User: The target is a DUF35 domain-containing protein from Nitrospirota.

Target sequence: MSSSLVLAEEPTSIQQILEEPKIYHLRHVTMRGTVRDVQPLAPYTLASGDPCYGAYLFRLEEDEATISVAVLGICGRPVVRDPEVEDGDRVEVSATIQAPSHGGTILSFKGPKAASEEEAVVQAVADRILPIVE

Starting minibinder: QSKLEIVLRFAREAYEEVRREGAEDLRTLVGYLVMFLYEEAKRLSEEELEETAREYMEFLRKLIREYKAQ

Predicted structure:
């Protein structure tokens, strides 16, 4: 039922996103590429004071283009969660793009915040990562 | 129950607004906002939690306006 309702989202080129970030800001995309530079994040704290665990970052590389991908943590329960990807993995990532213009807002690991001019960085907030079997 | 109901009401309203406004691309971010609000409930009073939920809804509406302006 659900799969017949929604057609498979065609992958979007990372280079296209980086070339025209305003078009992709807040759009949901599917990207394919190679995982680079996996960075597990140390526990961090929301305003509530509870720590969040298992967040990580990586870069997704397609040809010569790369985009930062963020996977947000789970909060309130101290869990050990290793990143589900390793450098060199070929993956399909479904994510919402954040590429704020001057004065825009973003969702950070610590919650909503205003983007500064120095923070005009394109980032993908992932909701699903699937391996590509080759 | 009161705090959980505040969080669940926020979730229902946020997902409905995203759907109603044709901004379903934002569902990933709504999911994270719901999770953040759930965690805030552990330390905030009911009044503080409702205020935070309103702030999160205002944030979401800004995102929806940005989304639609593209």
């Amino acid at each position: 039922m659900s799969s017949s309702l929604v057609l498979a989202e065609e992958p979007t080129s990372i280079q296209q996103i980086l070339e025209e970030p305003k078009i992709y800001h807040l759009r949901h995309v599917t990207m394919r590429g190679t995982v680079r530079d996996v960075q597990p994040l140390a526990p961090y704290t929301l305003a509530s004071g509870d720590p969040c665990y298992g967040a990580y970052l990586f870069r997704l590389e397609e040809d010569e283009a790369t985009i930062s991908v963020a996977v947000l943590g789970i909060c309130g329960r101290p869990v050990v969660r290793d990143p589900e990807v390793e450098d060199g993995d070929r993956v399909e990532v479904s994510a919402t793009i954040q590429a704020p213009s001057h004065g825009g807002t973003i969702l950070s690991f610590k919650g909503p915040k205003a983007a500064s001019e120095e923070e005009a960085v394109v980032q993908a907030v992932a909701d699903r990562i699937l391996p590509i079997v080759e | 129950q009161s705090k959980l109901e505040i969080v669940l009401r926020f979730a229902r309203e946020a997902y409905e607004e995203v759907r109603r406004e044709g901004a379903e691309d934002l569902r990933t971010l709504v999911g994270y906002l719901v999770m953040f609000l759930y965690e805030e409930a552990k330390r905030l009073s009911e009044e503080e939690l409702e205020e935070t939920a309103r702030e999160y809804m205002e944030f979401l509406r800004k995102l929806i306006r940005e989304y639609k302006a593209q």

Every structure and outcome here is a computed prediction, not a lab measurement. How would M35G, F36W and R43L change the interaction with the target?

Reply: They are predicted to strengthen it, so this mutant becomes the template. On the binder's second helix, W36 keeps F36's contacts with target L46, L107 and G111, adds L72 and C75, and hydrogen-bonds to the G73 backbone, which phenylalanine's ring cannot do. L43 trades a hydrogen bond to target S48 for packing against G76, while G35 gives up only a marginal contact. The tryptophan plausibly helps, but the mutations arrive together.

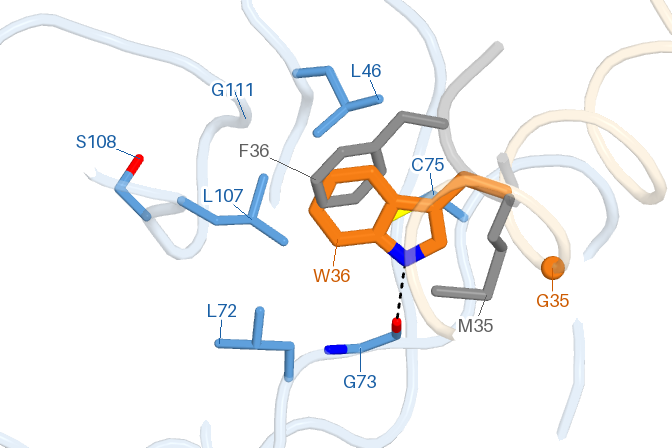
F36W and M35G near target L46, L72, G73 and L107, with old side chains gray, new ones orange and target residues blue. Here and below, any dashes link polar atoms that lie close in one sampled model; the text goes by what most predictions agree on, which may be fewer bonds.

User: Tag the K42F, M57R mutant as better, worse or a tie.

Reply: Far better in the prediction, and it becomes the template. F42 lies against target R77 as K42 did, possibly replacing charge repulsion with a favorable pairing of ring and cation. Position 57 has no lasting target contact either way, and neither mutation is tested alone.

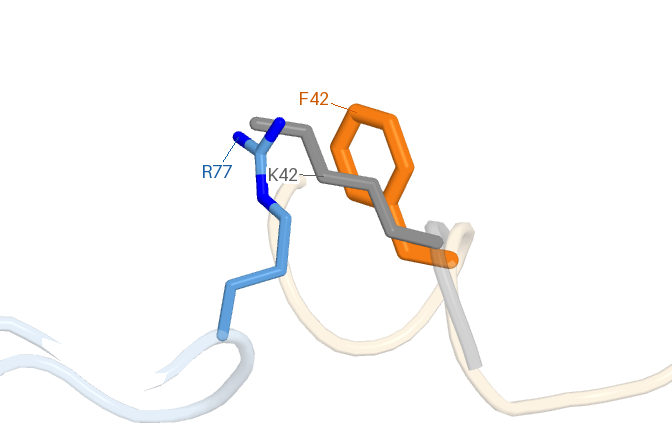
K42F beside target R77.

User: Should I prioritize D25W with W36F?

Reply: No, predicted binding falls sharply, so the template stays. The binder shifts on the target. F36 loses the G73 hydrogen bond and moves toward target residues F109 to P112. W25 keeps contact with target H28 and reaches D127, but loses R27 and a backbone hydrogen bond to T96. Either mutation could be responsible.

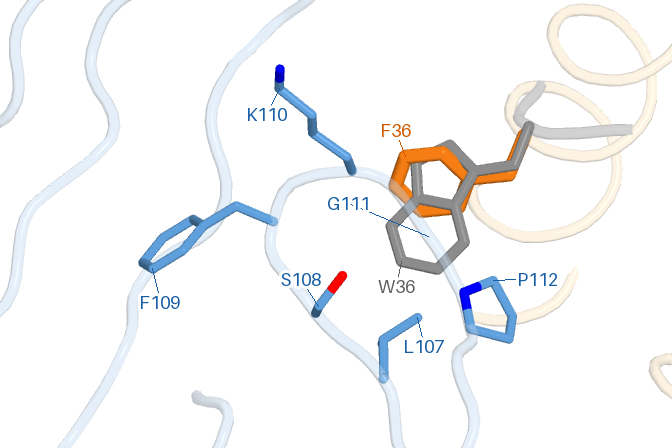
W36F near target F109, G111 and P112, with the old binder laid onto the new pose.

User: How does R27Y stack up against the template?

Reply: Roughly level in the prediction, so it is not carried forward. The binder's R27 hydrogen-bonds to target H28, whereas tyrosine finds no steady partner. That bond appears dispensable.

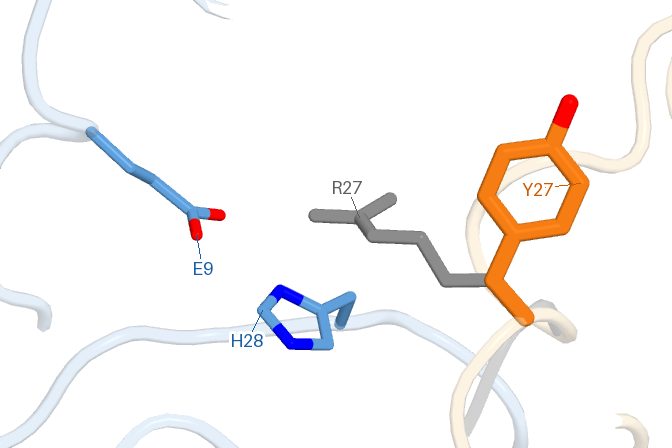
R27Y with target E9 and H28.

User: How would L29H, E39S and Y67K change the interaction?

Reply: They are expected to weaken it, and are dropped. H29 gains a hydrogen bond to target Q98 but loses V125, placing a polar ring beside hydrophobic L107. S39 loses the salt bridge to target R77. On the third helix, K67 hydrogen-bonds to the target's L26 backbone but gives up tyrosine's contact with target R27. Any of these losses might contribute.

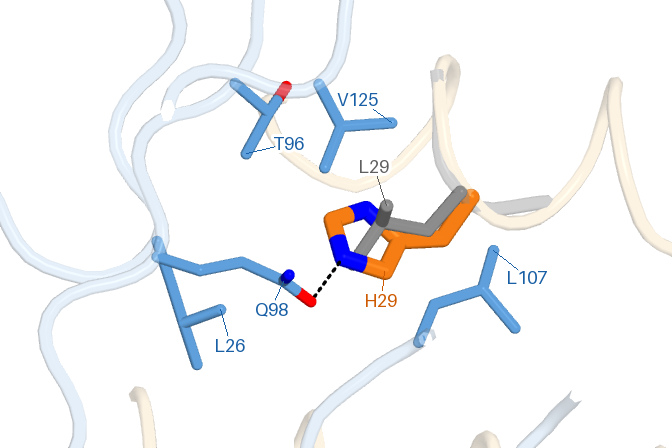
L29H among target T96, Q98, L107 and V125.

User: Better, worse or a tie for R27K, Y38W and Y56R?

Reply: A predicted tie, leaving the template unchanged. K27 loses the bond to target H28, W38 loses a glancing contact with R77, and R56 leaves P112 and only brushes L46. These contacts seem peripheral.

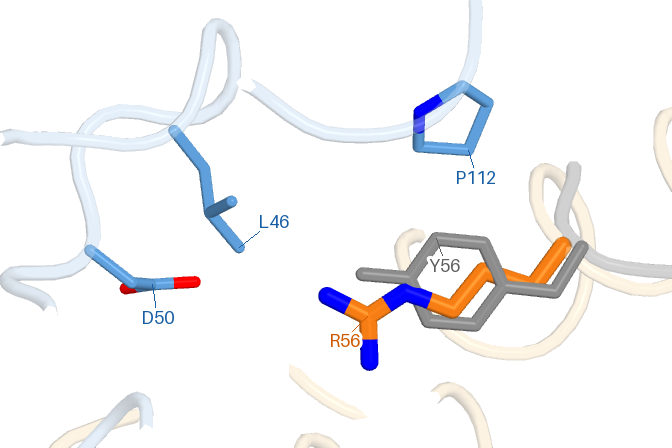
Y56R near target L46, D50 and P112.

User: Is W36F with L43R and E55K worth prioritizing?

Reply: No, computed binding falls, and we keep the template. F36 still touches target L72 and L107, but loses L46, C75 and the G73 hydrogen bond. R43 abandons leucine's packing against target P51 and G76. Position 55 makes no steady contact, so the two reversions are the likelier causes.

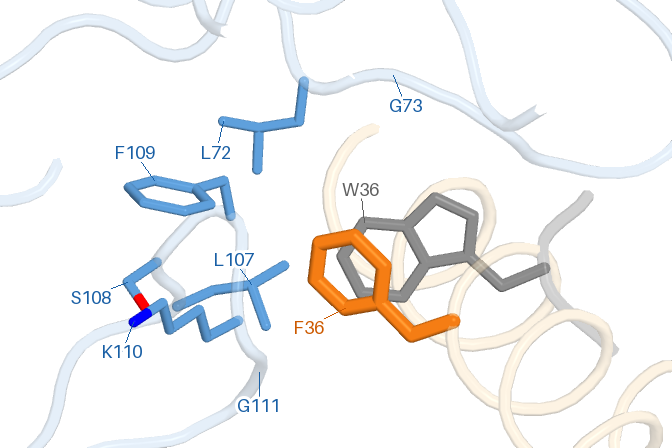
W36F near target L72, G73, L107 and F109.

User: Where does Y32F stand against the template?

Reply: Far behind in predicted binding, so Y32 stays. Phenylalanine preserves the packing against target L72, L107 and V125, but lacks the hydroxyl that hydrogen-bonds to the L72 and A126 backbones. This single mutation suggests that those bonds anchor the ring, and that hydrophobic contact alone is insufficient.

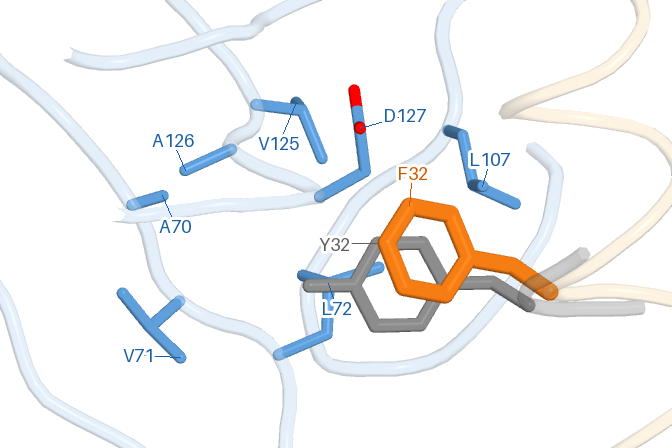
Y32F among target L72, L107, V125 and A126.

User: What would F42Y do to the interaction?

Reply: It likely wouldn't change predicted binding, so F42 remains. Both rings rest against target R77, and the added hydroxyl brings no evident benefit.

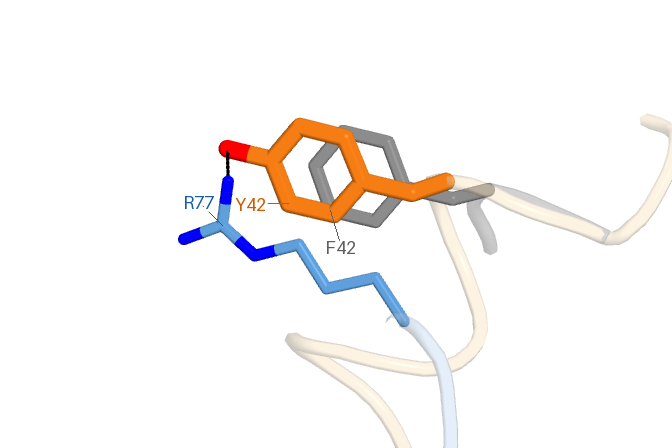
F42Y beside target R77.

User: Which tag fits D25M, E40V and K62I?

Reply: Far worse in the prediction, so the template holds. In it, D25 touches target R27 and H28, E40 sits by D50, and K62 grazes T105. The mutant cannot be placed reliably on the target, so contacts cannot explain the result. Losing aspartate beside a positive arginine is one possibility.

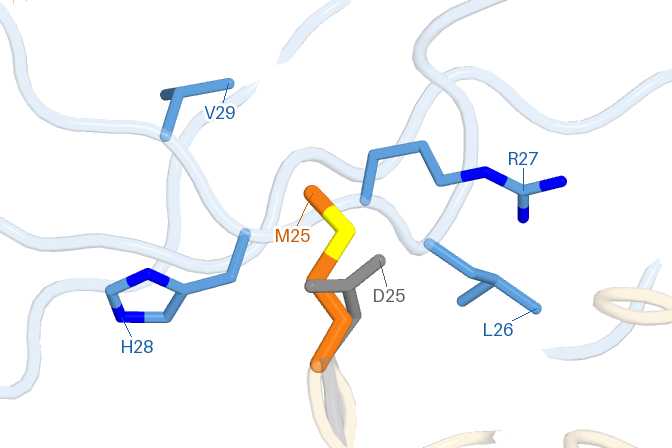
D25M near target R27 and H28, with the mutant laid onto the earlier design's pose.

User: Should I prioritize T28S?

Reply: Yes, predicted binding rises, and this becomes the template. Serine keeps the hydrogen bond to target T96 and packs against D127, but loses threonine's hydrogen bonds to H28 and D127 and its contact with V125. Nearby, the binder's D25 swaps a hydrogen bond with T96 for one to the H28 backbone. These contacts don't readily explain the gain, though removing a methyl group may ease crowding.

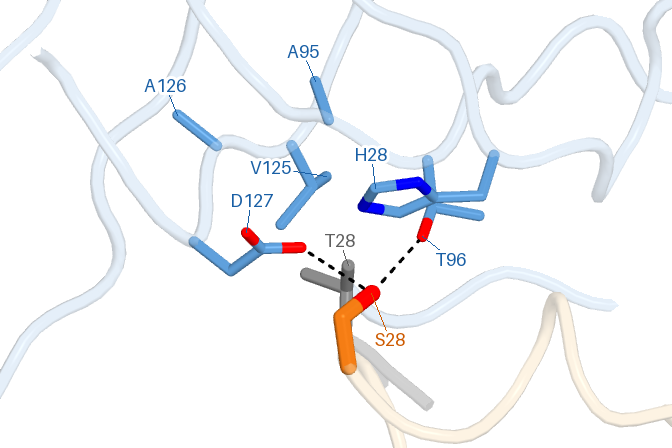
T28S near target H28, T96 and D127.

User: How does the Y32W, E39L, F42I mutant compare with the template?

Reply: It is predicted to fall far behind, and is set aside. W32 adds contact with target F109 but loses both of tyrosine's backbone hydrogen bonds. L39 exchanges the salt bridge to target R77 for packing against L46, D50 and C75, while I42 also leaves R77. The binder's W36 loses its G73 bond too. The new packing apparently cannot offset these losses.

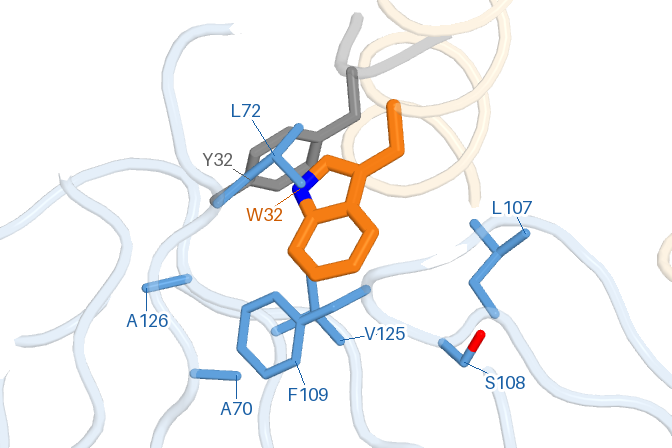
Y32W among target L72, L107, F109 and A126.

User: How would E39K affect the interaction?

Reply: It is expected to weaken it, so E39 stays. Glutamate forms a salt bridge with target R77, whereas lysine merely lies against I74. Reversing the charge probably turns attraction into repulsion, and the lost bridge is shared with the serine and leucine mutants.

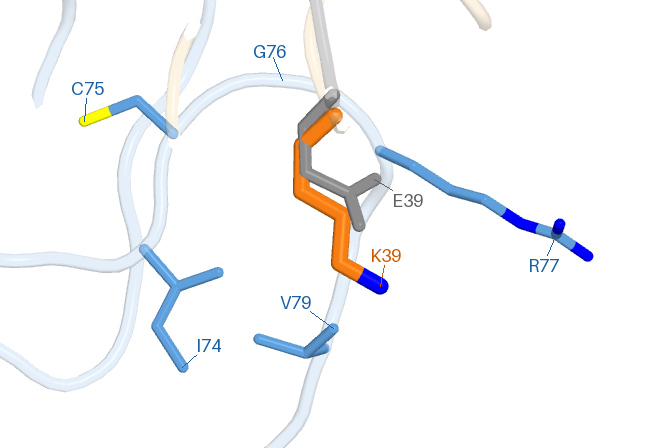
E39K near target I74 and R77.

User: How would you tag W36R, E40R and Y56F?

Reply: Far worse in the prediction, with no change of template. R36 hydrogen-bonds to the target's F109 backbone but keeps only C75 of tryptophan's partners, and a charged side chain probably suits this hydrophobic patch poorly. R40 makes no salt bridge with target D50, and F56 still touches P112. The binder's E39 and F42 also lose target R77.

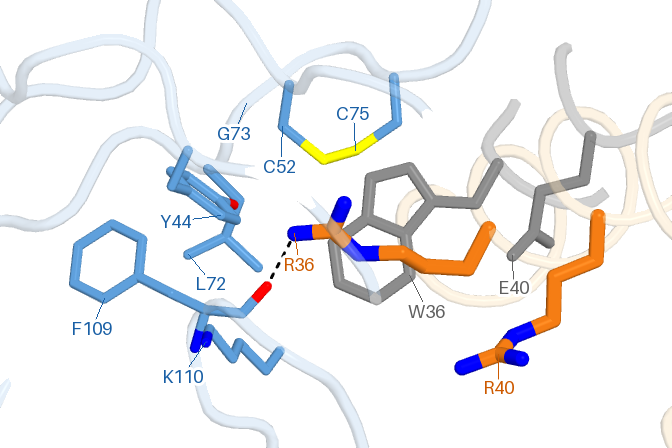
W36R and E40R with target L72, G73, C75 and F109.

User: Does Y32D deserve priority?

Reply: No, modelled binding drops steeply, and Y32 is retained. Aspartate touches only target L72, losing L107, V125 and both backbone hydrogen bonds. It is probably too short to replace the tyrosine hydroxyl, and brings charge into a hydrophobic spot.

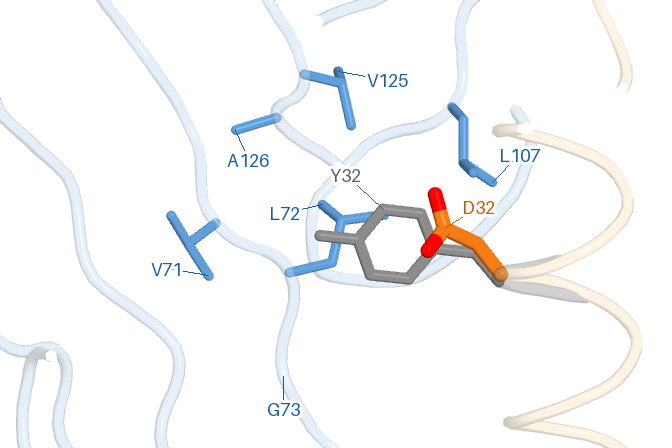
Y32D near target L72, L107, V125 and A126.

User: How does W36Y stack up?

Reply: Far behind the template in the prediction, so W36 remains. Tyrosine hydrogen-bonds to the target's F109 backbone instead of G73 and loses L72 and L107. The binder's Y32 also loses its bond to target L72, and E39 its salt bridge. Tryptophan's shape and ring NH appear to matter beyond simply being aromatic.

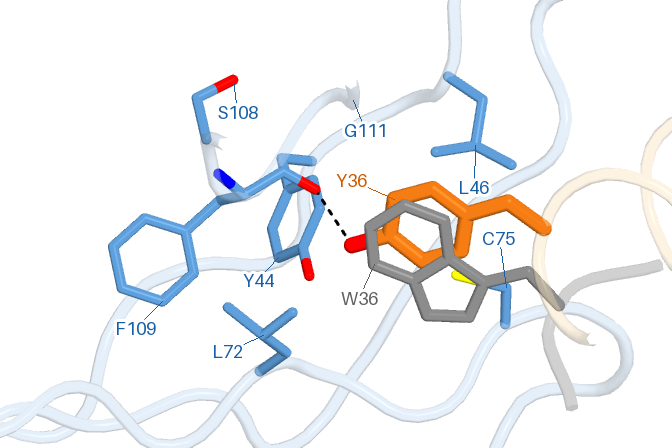
W36Y among target L46, L72, C75 and F109.

User: How would F59G and L63I change the interaction?

Reply: They are predicted to weaken it, and are not kept. On the third helix, F59 covers target T105, I106, L107 and P112, while glycine barely reaches the surface and may loosen the helix. I63 retains target L26 and T105 and adds I106, but the binder's E66 loses its hydrogen bonds to T105. The missing ring is the likelier cause, though it is not tested alone.

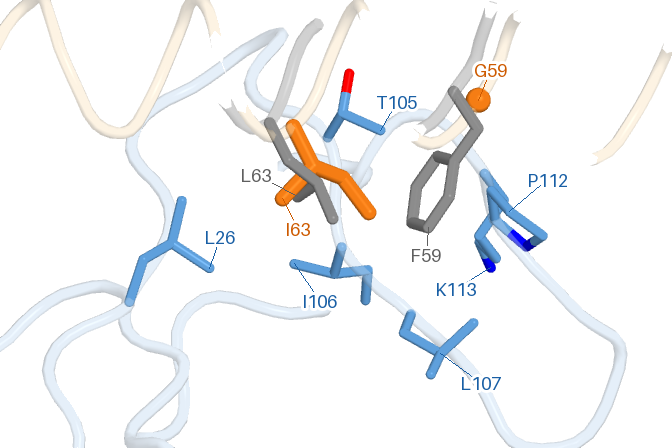
L63I and F59G near target L26, T105, I106 and P112.

User: Which design is best overall, and what does this target want?

Reply: The best carries T28S, M35G, F36W, K42F, R43L and M57R. It is predicted to bind far better than the starting design, with a confidently modelled interface.

Final sequence: QSKLEIVLRFAREAYEEVRREGAEDLRSLVGYLVGWLYEEAFLLSEEELEETAREYREFLRKLIREYKAQ

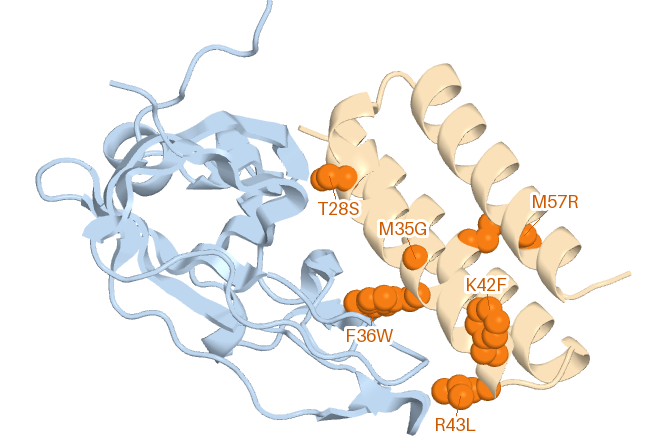
The final complex, with the target pale blue, the binder pale orange and side chains that differ from the start as orange spheres.

The predictions favor two anchors on the binder's second helix that combine hydrophobic packing with hydrogen bonds to the target's backbone: Y32, bonding to L72 and A126, and W36, bonding to G73. Every mutant replacing either fares worse, even with another aromatic residue.

Around these, they favor binder E39 and an aromatic F42 or Y42 against target R77, and a small S28 beside target T96. With less certainty, since the mutations come in groups, they favor keeping D25 and hydrophobic L29, L43 and F59. Binder positions 27, 38 and 56 look tolerant. The changes to avoid are those that put charge at the anchors, reverse the charge at 39, or sacrifice the anchors' backbone hydrogen bonds for extra packing.